Designing a nanobody against a histidine phosphatase family protein

The target is a histidine phosphatase family protein from the Terrabacteria group: MLNLMVMRHGKSDWDAESSDDHSRPLNTRGKQSAERMGVVLRELGLIPELVVSSTALRARSTAELARISGGWDSRLVLDEDLYGASVRETLAVAAHHGGSASRIMLVGHQPTWGMVIAHLTGSHAEMRTATVADIEVHAESWDDVGQSRGALVSLLQARTFMHGTE

The starting nanobody, our first template, is numbered sequentially along its chain: QVQLQESGGGLVQAGGSLRLSCAASGSTSSINRIGWYRQAPGKEREFVAGIADFGDLEYADSVKGRFTISRDNDTVYLQMNSLKPEDTAVYYCAAIAFTSGNKRRTEVYWGQGTQVTVSS

This is the structural model for those sequences.
Amino acid sequence: MLNLMVMRHGKSDWDAESSDDHSRPLNTRGKQSAERMGVVLRELGLIPELVVSSTALRARSTAELARISGGWDSRLVLDEDLYGASVRETLAVAAHHGGSASRIMLVGHQPTWGMVIAHLTGSHAEMRTATVADIEVHAESWDDVGQSRGALVSLLQARTFMHGTE
Amino acid sequence: QVQLQESGGGLVQAGGSLRLSCAASGSTSSINRIGWYRQAPGKEREFVAGIADFGDLEYADSVKGRFTISRDNDTVYLQMNSLKPEDTAVYYCAAIAFTSGNKRRTEVYWGQGTQVTVSS
């Protein structure tokens, strides 16, 4: 059994004047929710061994803030293939990095994160910003994740833990 | 290219309501974020409300609880309730769209604006 976690980046600045989406940063609420989810995952015993993040600033910042705030001992790797990835490309990234880890997290973007969950589990999940989904993949190796199915174990929405901090 | 056409502006008394519409046409599948800005005379243009990143909603603090943004296909609506004189402005629809298939570079497209006037 392998656990594939997918986390959507935190809330970003609304910035009509920038021409570069890749560098669009988290807003204050996005930083706070990333930090809170880092602590929540530690408290629930759901710390990944490896985090692979999209190179987009908002995704990388989410991963870094969650890891620091939660005190995770996870390795953190950036992979540009997660920026604008398809489901197939996302699962290929998991297969490439997963190695001997039993629990990994990918940090990235909608709509793909919702589509990955649907592909692996058949479930429809609301992947709001900073949401974490934990998927139990029925495979013995990350090399097989692209041909495997799984079960959605949990869906953790940041707003449940934020108490109207917005 | 994206074209935006606003409608629904007008004169209303304080406490009243208006509903703005923004019809998008052209390369609408490239739109990443779409929403509303406003500009009062002598002030900078400010964000009001938007729909981003696969349906995420965003509101400026000054309009939370009074304004509701929604979308039906390529038309975006702004329901404005409990209007105040300080809401008086030209309201602009804005769409931020990817310029290429790599979904990295964006451009902003603006409507021509619709006047909202709230009298006391």

All structures and outcomes here are computed, with binding predicted from a model's assessment of the interface rather than measured.

What happens with tyrosine in place of Arg33, in the binder's CDR1? Predicted binding is far weaker. Arg33 packs against the target's Trp14 and Arg24, despite sharing the latter's charge, hydrogen-bonds to the Asp15 backbone and forms a salt bridge with Asp21. Tyrosine cannot supply that positive charge, and the design has no reliable pose.

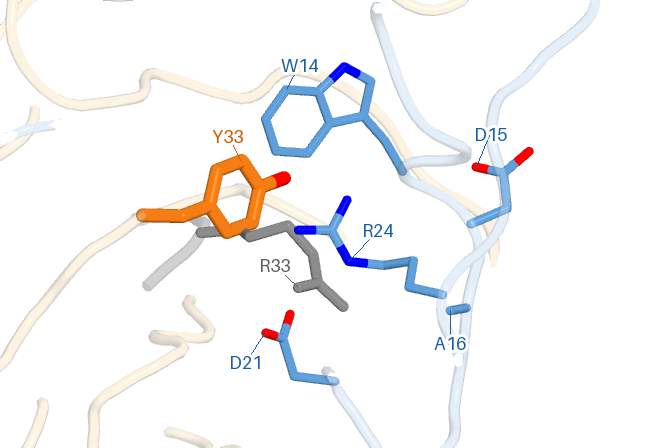
Tyrosine in place of Arg33 near the target's Trp14, Asp15, Asp21 and Arg24, with the old side chain gray, the new one orange and target residues blue. Here and below, any dashes link polar atoms that lie close in one sampled model; the description keeps to bonds found in a majority of the models.

How does tryptophan fare in place of Arg33? It is predicted to weaken binding greatly, leaving the placement uncertain. Its broad, rigid ring offers packing surface, but probably cannot reproduce arginine's reach to the target's Asp15 and Asp21.

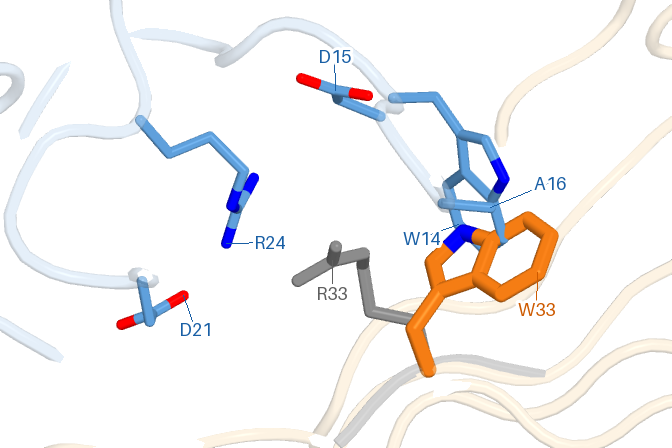
Tryptophan in place of Arg33, laid onto the template's pose near the target's Trp14, Asp15 and Asp21.

And phenylalanine in place of Arg33? This design is far inferior by the score, again without a dependable pose. All three aromatics discard the charge, which suggests that packing against the target's Trp14 is only part of this position's job.

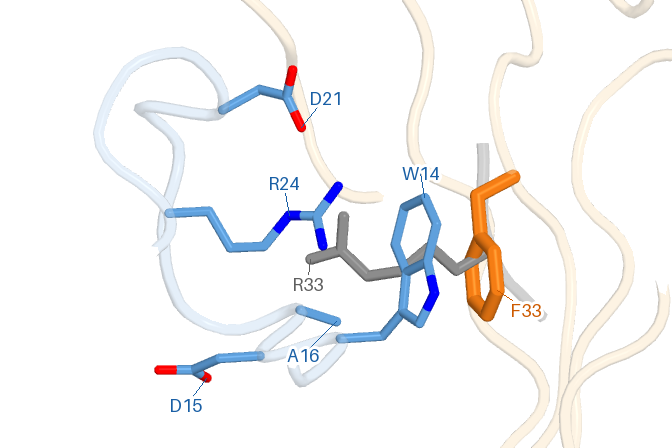
Phenylalanine in place of Arg33, near the target's Trp14, Asp21 and Arg24.

What does tyrosine do in place of Phe98, in CDR3? Predicted binding is weaker. Phe98 rests against the target's Asp21, whereas tyrosine makes no lasting contact. The binder also loses Asp53's backbone hydrogen bond to the target's Arg8 and Glu58's salt bridge to Lys11, so one added hydroxyl seems to disturb distant contacts.

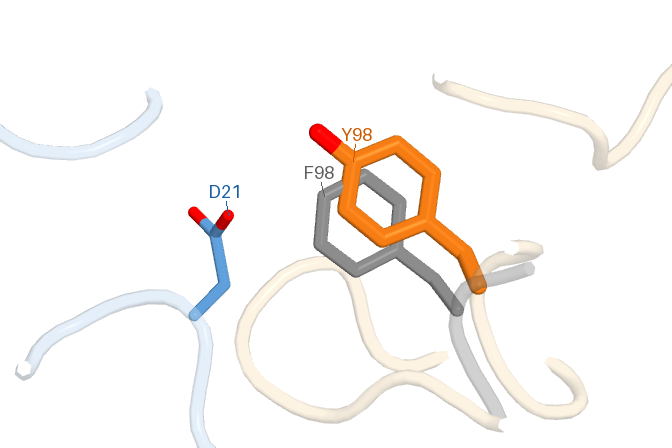
Tyrosine in place of Phe98, with the target's Asp21.

What about isoleucine in place of Phe98? The design is predicted to bind much more weakly, and no convincing complex emerges. Both replacements suggest that the fit against the target's Asp21 depends on phenylalanine's particular shape.

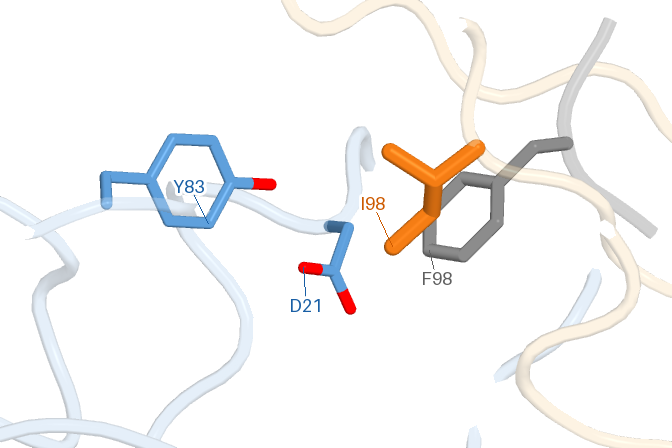
Isoleucine in place of Phe98, with the target's Asp21 and Tyr83.

What follows from leucine in place of Gly50, in CDR2, together with glutamine in place of Arg104, in CDR3? The pair is predicted to weaken binding sharply, with no trustworthy pose. Gly50 only grazes the target's Trp14. Arg104 packs against His22 and Tyr83, hydrogen-bonds to His22 and pairs its backbone with that of Asp21. Either substitution could be responsible.

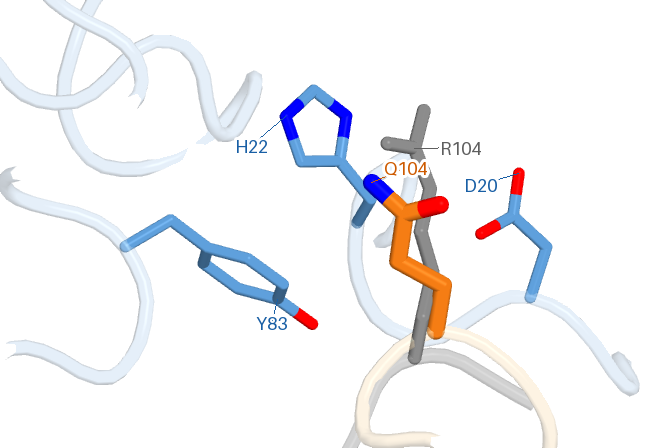
Glutamine in place of Arg104, laid onto the template's pose near the target's Asp20, His22 and Tyr83.

What does glutamine in place of Arg104 do alone? Predicted binding is weaker, though less so than with the pair, implying that Leu50 adds harm of its own. The shorter glutamine merely brushes the target's Asp20, and the binder shifts. Its Tyr37 gains a hydrogen bond to the target's Ala16 backbone, but Asp53 loses Arg8 and Arg24, and Phe54 leaves Pro111. Arg104 appears to hold the binder in position.

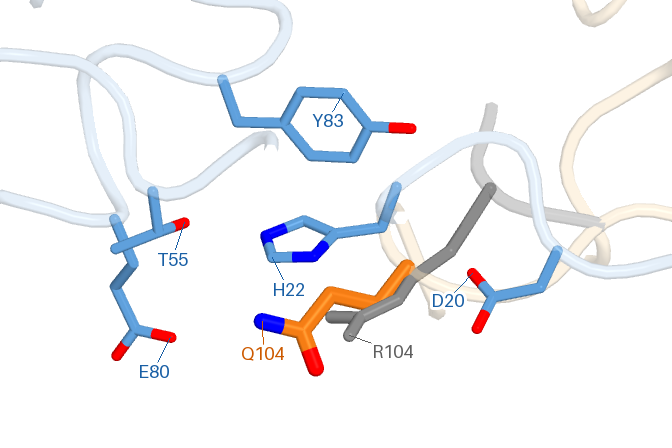
Glutamine in place of Arg104, near the target's Asp20, His22 and Tyr83.

How does the binder respond to glycine in place of Asp53, in CDR2? It is predicted to bind more weakly. Asp53 forms a salt bridge with the target's Arg24 and a backbone hydrogen bond to Arg8. Glycine keeps neither, and neighboring Ala52 stops packing on the target's Trp14, perhaps because the loop loosens.

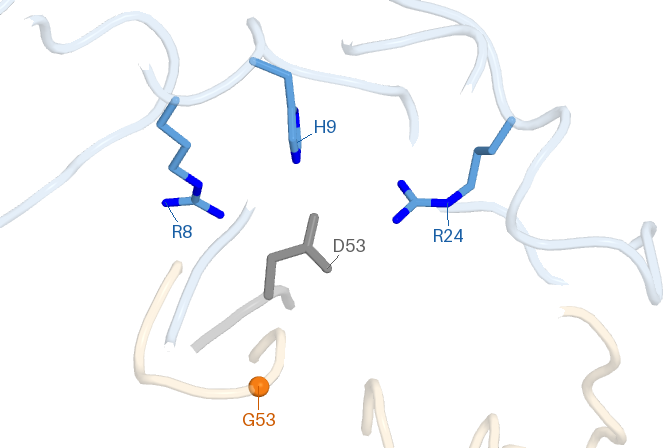
Glycine in place of Asp53, near the target's Arg8, His9 and Arg24.

And with tryptophan in place of Asp53? Predicted binding is far weaker, and the pose is unresolved. Like glycine, tryptophan lacks a charge to pair with the target's Arg24, and its bulk may crowd the site as well.

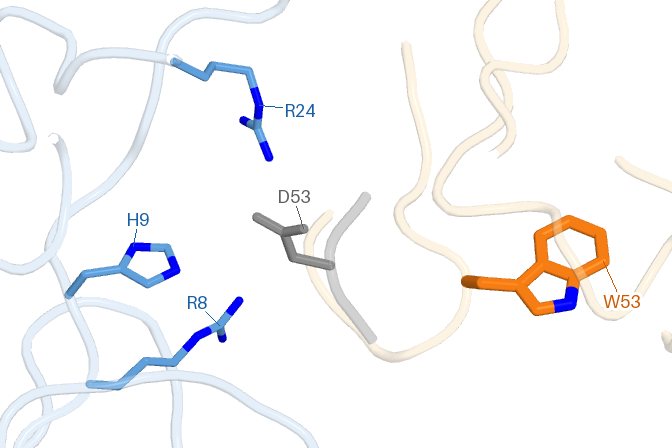
Tryptophan in place of Asp53, laid onto the template's pose near the target's Arg8, His9 and Arg24.

What comes of serine in place of Thr106, in CDR3? The design is far inferior by the score and has no secure placement. Thr106 hydrogen-bonds to the backbones of the target's Ser18 and Ser19. Serine could in principle do the same, so these contacts do not explain the drop.

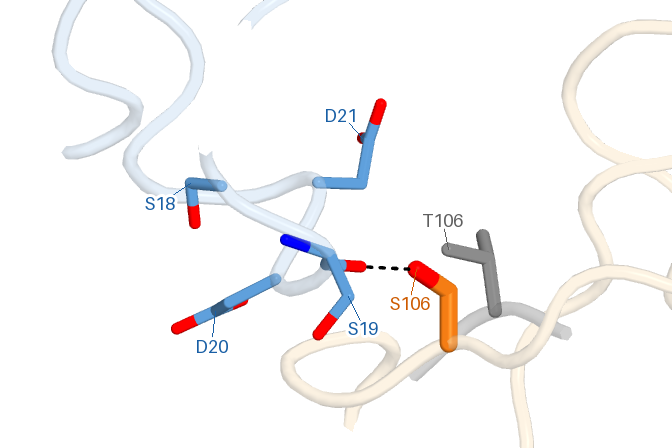
Serine in place of Thr106, beside the target's Ser18 through Asp21.

What about arginine in place of both Thr99 and Lys103, in CDR3? Predicted binding is essentially unchanged, so the starting design remains the template. Position 99 has no stable target contact either way. Arg103 keeps lysine's backbone hydrogen bond to the target's Tyr83 and adds packing and a hydrogen bond at Gly84, without a net gain for the pair.

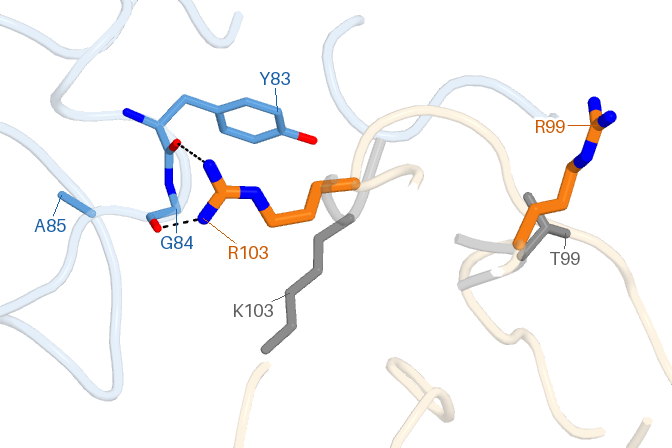
Arginine in place of Thr99 and Lys103, with the target's Tyr83, Gly84 and Ala85.

How does lysine fare in place of both Arg33 and Arg104? The combination is predicted to weaken binding greatly, and yields no reliable pose. Both charges survive, so at one site at least, arginine's flat, hydrogen-bonding tip probably matters, whether beside the target's Trp14 and Asp21 or against His22 and Tyr83.

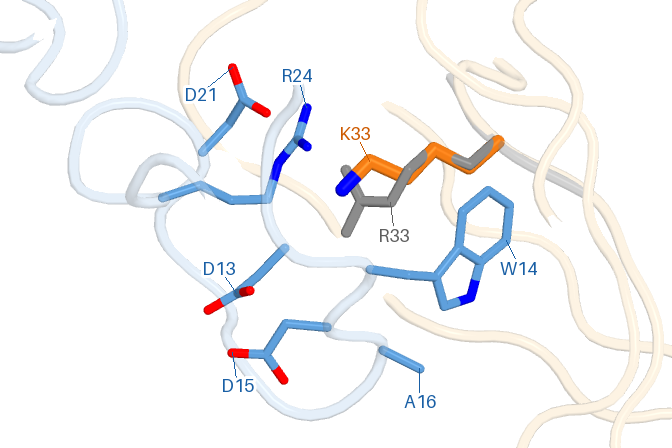
Lysine in place of Arg33, laid onto the template's pose near the target's Trp14, Asp15 and Asp21.

What happens with methionine in place of Asp56, in CDR2? Predicted binding is much weaker, with the binder's position left uncertain. Asp56 forms a salt bridge with the target's Arg8, and a neutral side chain presumably leaves that charge without a partner.

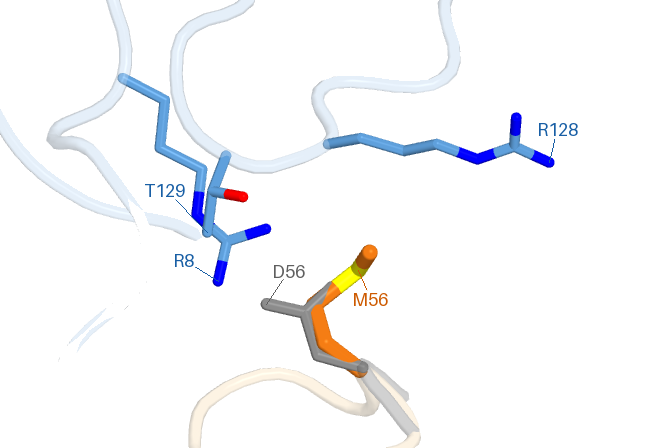
Methionine in place of Asp56, laid onto the template's pose near the target's Arg8, Arg128 and Thr129.

What does isoleucine do in place of Ala52, in CDR2? It is predicted to strengthen binding, and this design becomes the template. Both residues pack on the target's Trp14, but the larger hydrocarbon probably covers the ring better. The binder's Glu58 now sits near the target's Asp13, a potentially repulsive pairing.

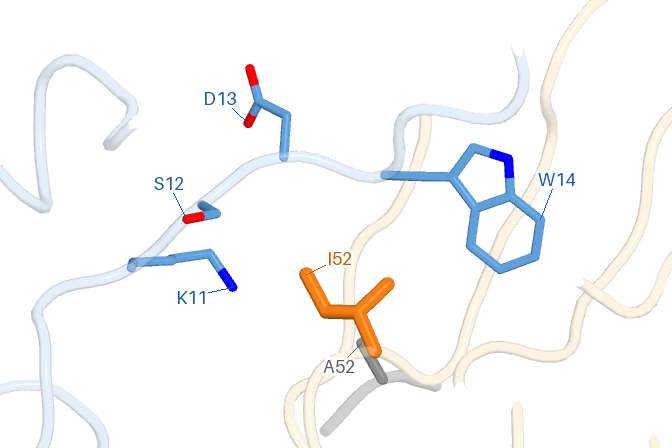
Isoleucine in place of Ala52, beside the target's Lys11 through Trp14.

What follows from tyrosine in place of Phe54 with leucine in place of Glu58, both in CDR2? The design is superior by the score, and both substitutions join the template. Tyr54 packs on the target's Gln110 and Pro111, as phenylalanine does. Leu58 removes the like charge near Asp13 and packs on Lys11 and Trp14. That relief is a plausible cause, but neither substitution is tested alone.

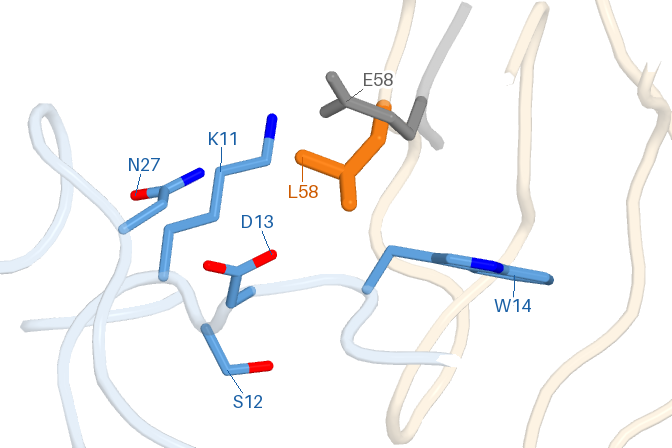
Leucine in place of Glu58, near the target's Lys11, Asp13 and Trp14.

How about tryptophan in place of Leu58 with leucine in place of Lys103? Predicted binding is far weaker, so the template stands. Trp58 packs on the target's Lys11 and Asn27 but gives up Trp14. Leu103 scarcely reaches the target's Tyr83, losing the backbone hydrogen bond. Either loss, or both, may account for the result.

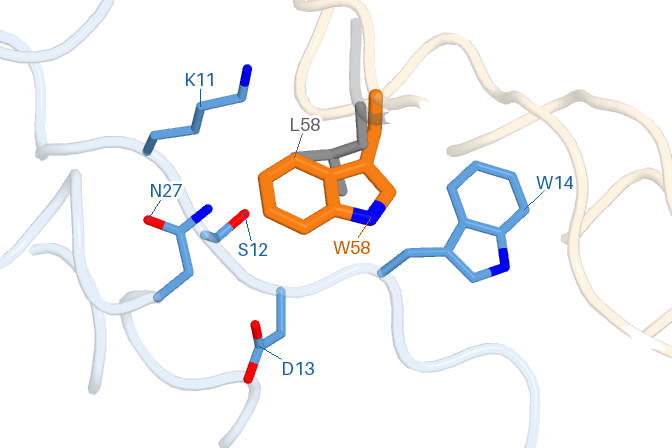
Tryptophan in place of Leu58, near the target's Lys11, Trp14 and Asn27.

What comes of aspartate in place of Gly55, in CDR2? The design is predicted to bind more tightly and becomes the template. Glycine has no lasting contact, whereas Asp55 takes over the salt bridge to the target's Arg8. The binder's Asp56 switches to a salt bridge with Lys11 and packs on Thr129. The gain probably comes from giving both positive residues an acidic partner.

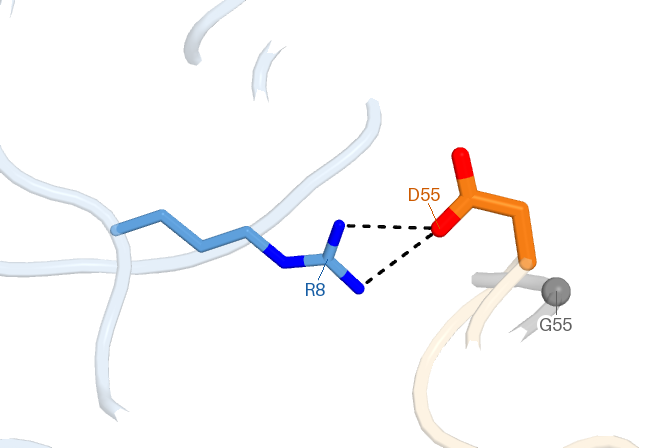
Aspartate in place of Gly55, with the target's Arg8.

What happens with leucine in place of Ile52? Predicted binding is about the same, and the template keeps isoleucine. Both pack on the target's Trp14, suggesting that hydrophobic bulk matters more here than branching.

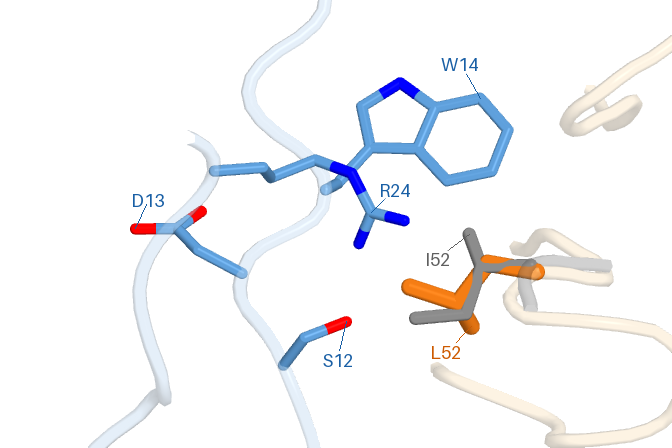
Leucine in place of Ile52, near the target's Asp13, Trp14 and Arg24.

The best design carries Ile52, Tyr54, Asp55 and Leu58, all in CDR2. It has a confidently modelled interface and is predicted to bind far more tightly than the starting nanobody: QVQLQESGGGLVQAGGSLRLSCAASGSTSSINRIGWYRQAPGKEREFVAGIIDYDDLLYADSVKGRFTISRDNDTVYLQMNSLKPEDTAVYYCAAIAFTSGNKRRTEVYWGQGTQVTVSS

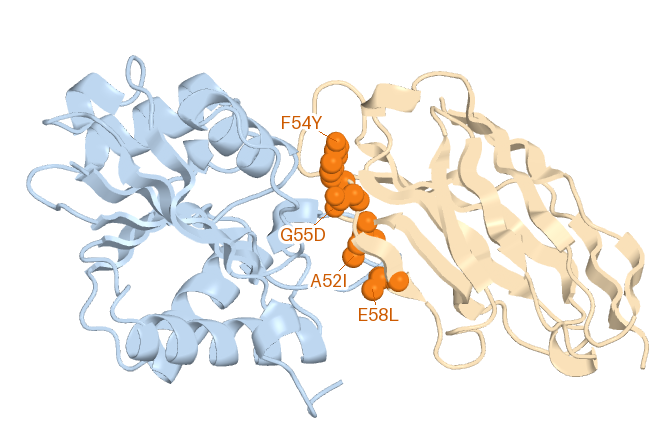
The final complex, with the target pale blue, the binder pale orange and the side chains that differ from the start as orange spheres.

The predictions favor a binder that surrounds the target's Trp14 with hydrophobic surface: isoleucine or leucine at 52 and leucine at 58, alongside Tyr37, Phe47 and Ile96. They also favor an acidic CDR2 facing the target's positive residues, with Asp53 meeting Arg24 and Arg58, Asp55 meeting Arg8 and Asp56 meeting Lys11. An aromatic ring at 54 covers the target's Gln110 and Pro111.

Along the target's stretch from Trp14 to His22, the predictions favor keeping the binder's Arg33, Phe98, Arg104 and Thr106, where even similar side chains fare poorly. They argue against aromatics at 33, neutral replacements for Asp53 or Asp56, and shortening Arg104 to glutamine. Leucine at 50, tryptophan at 58 and leucine at 103 also look risky, though each is seen only in combination.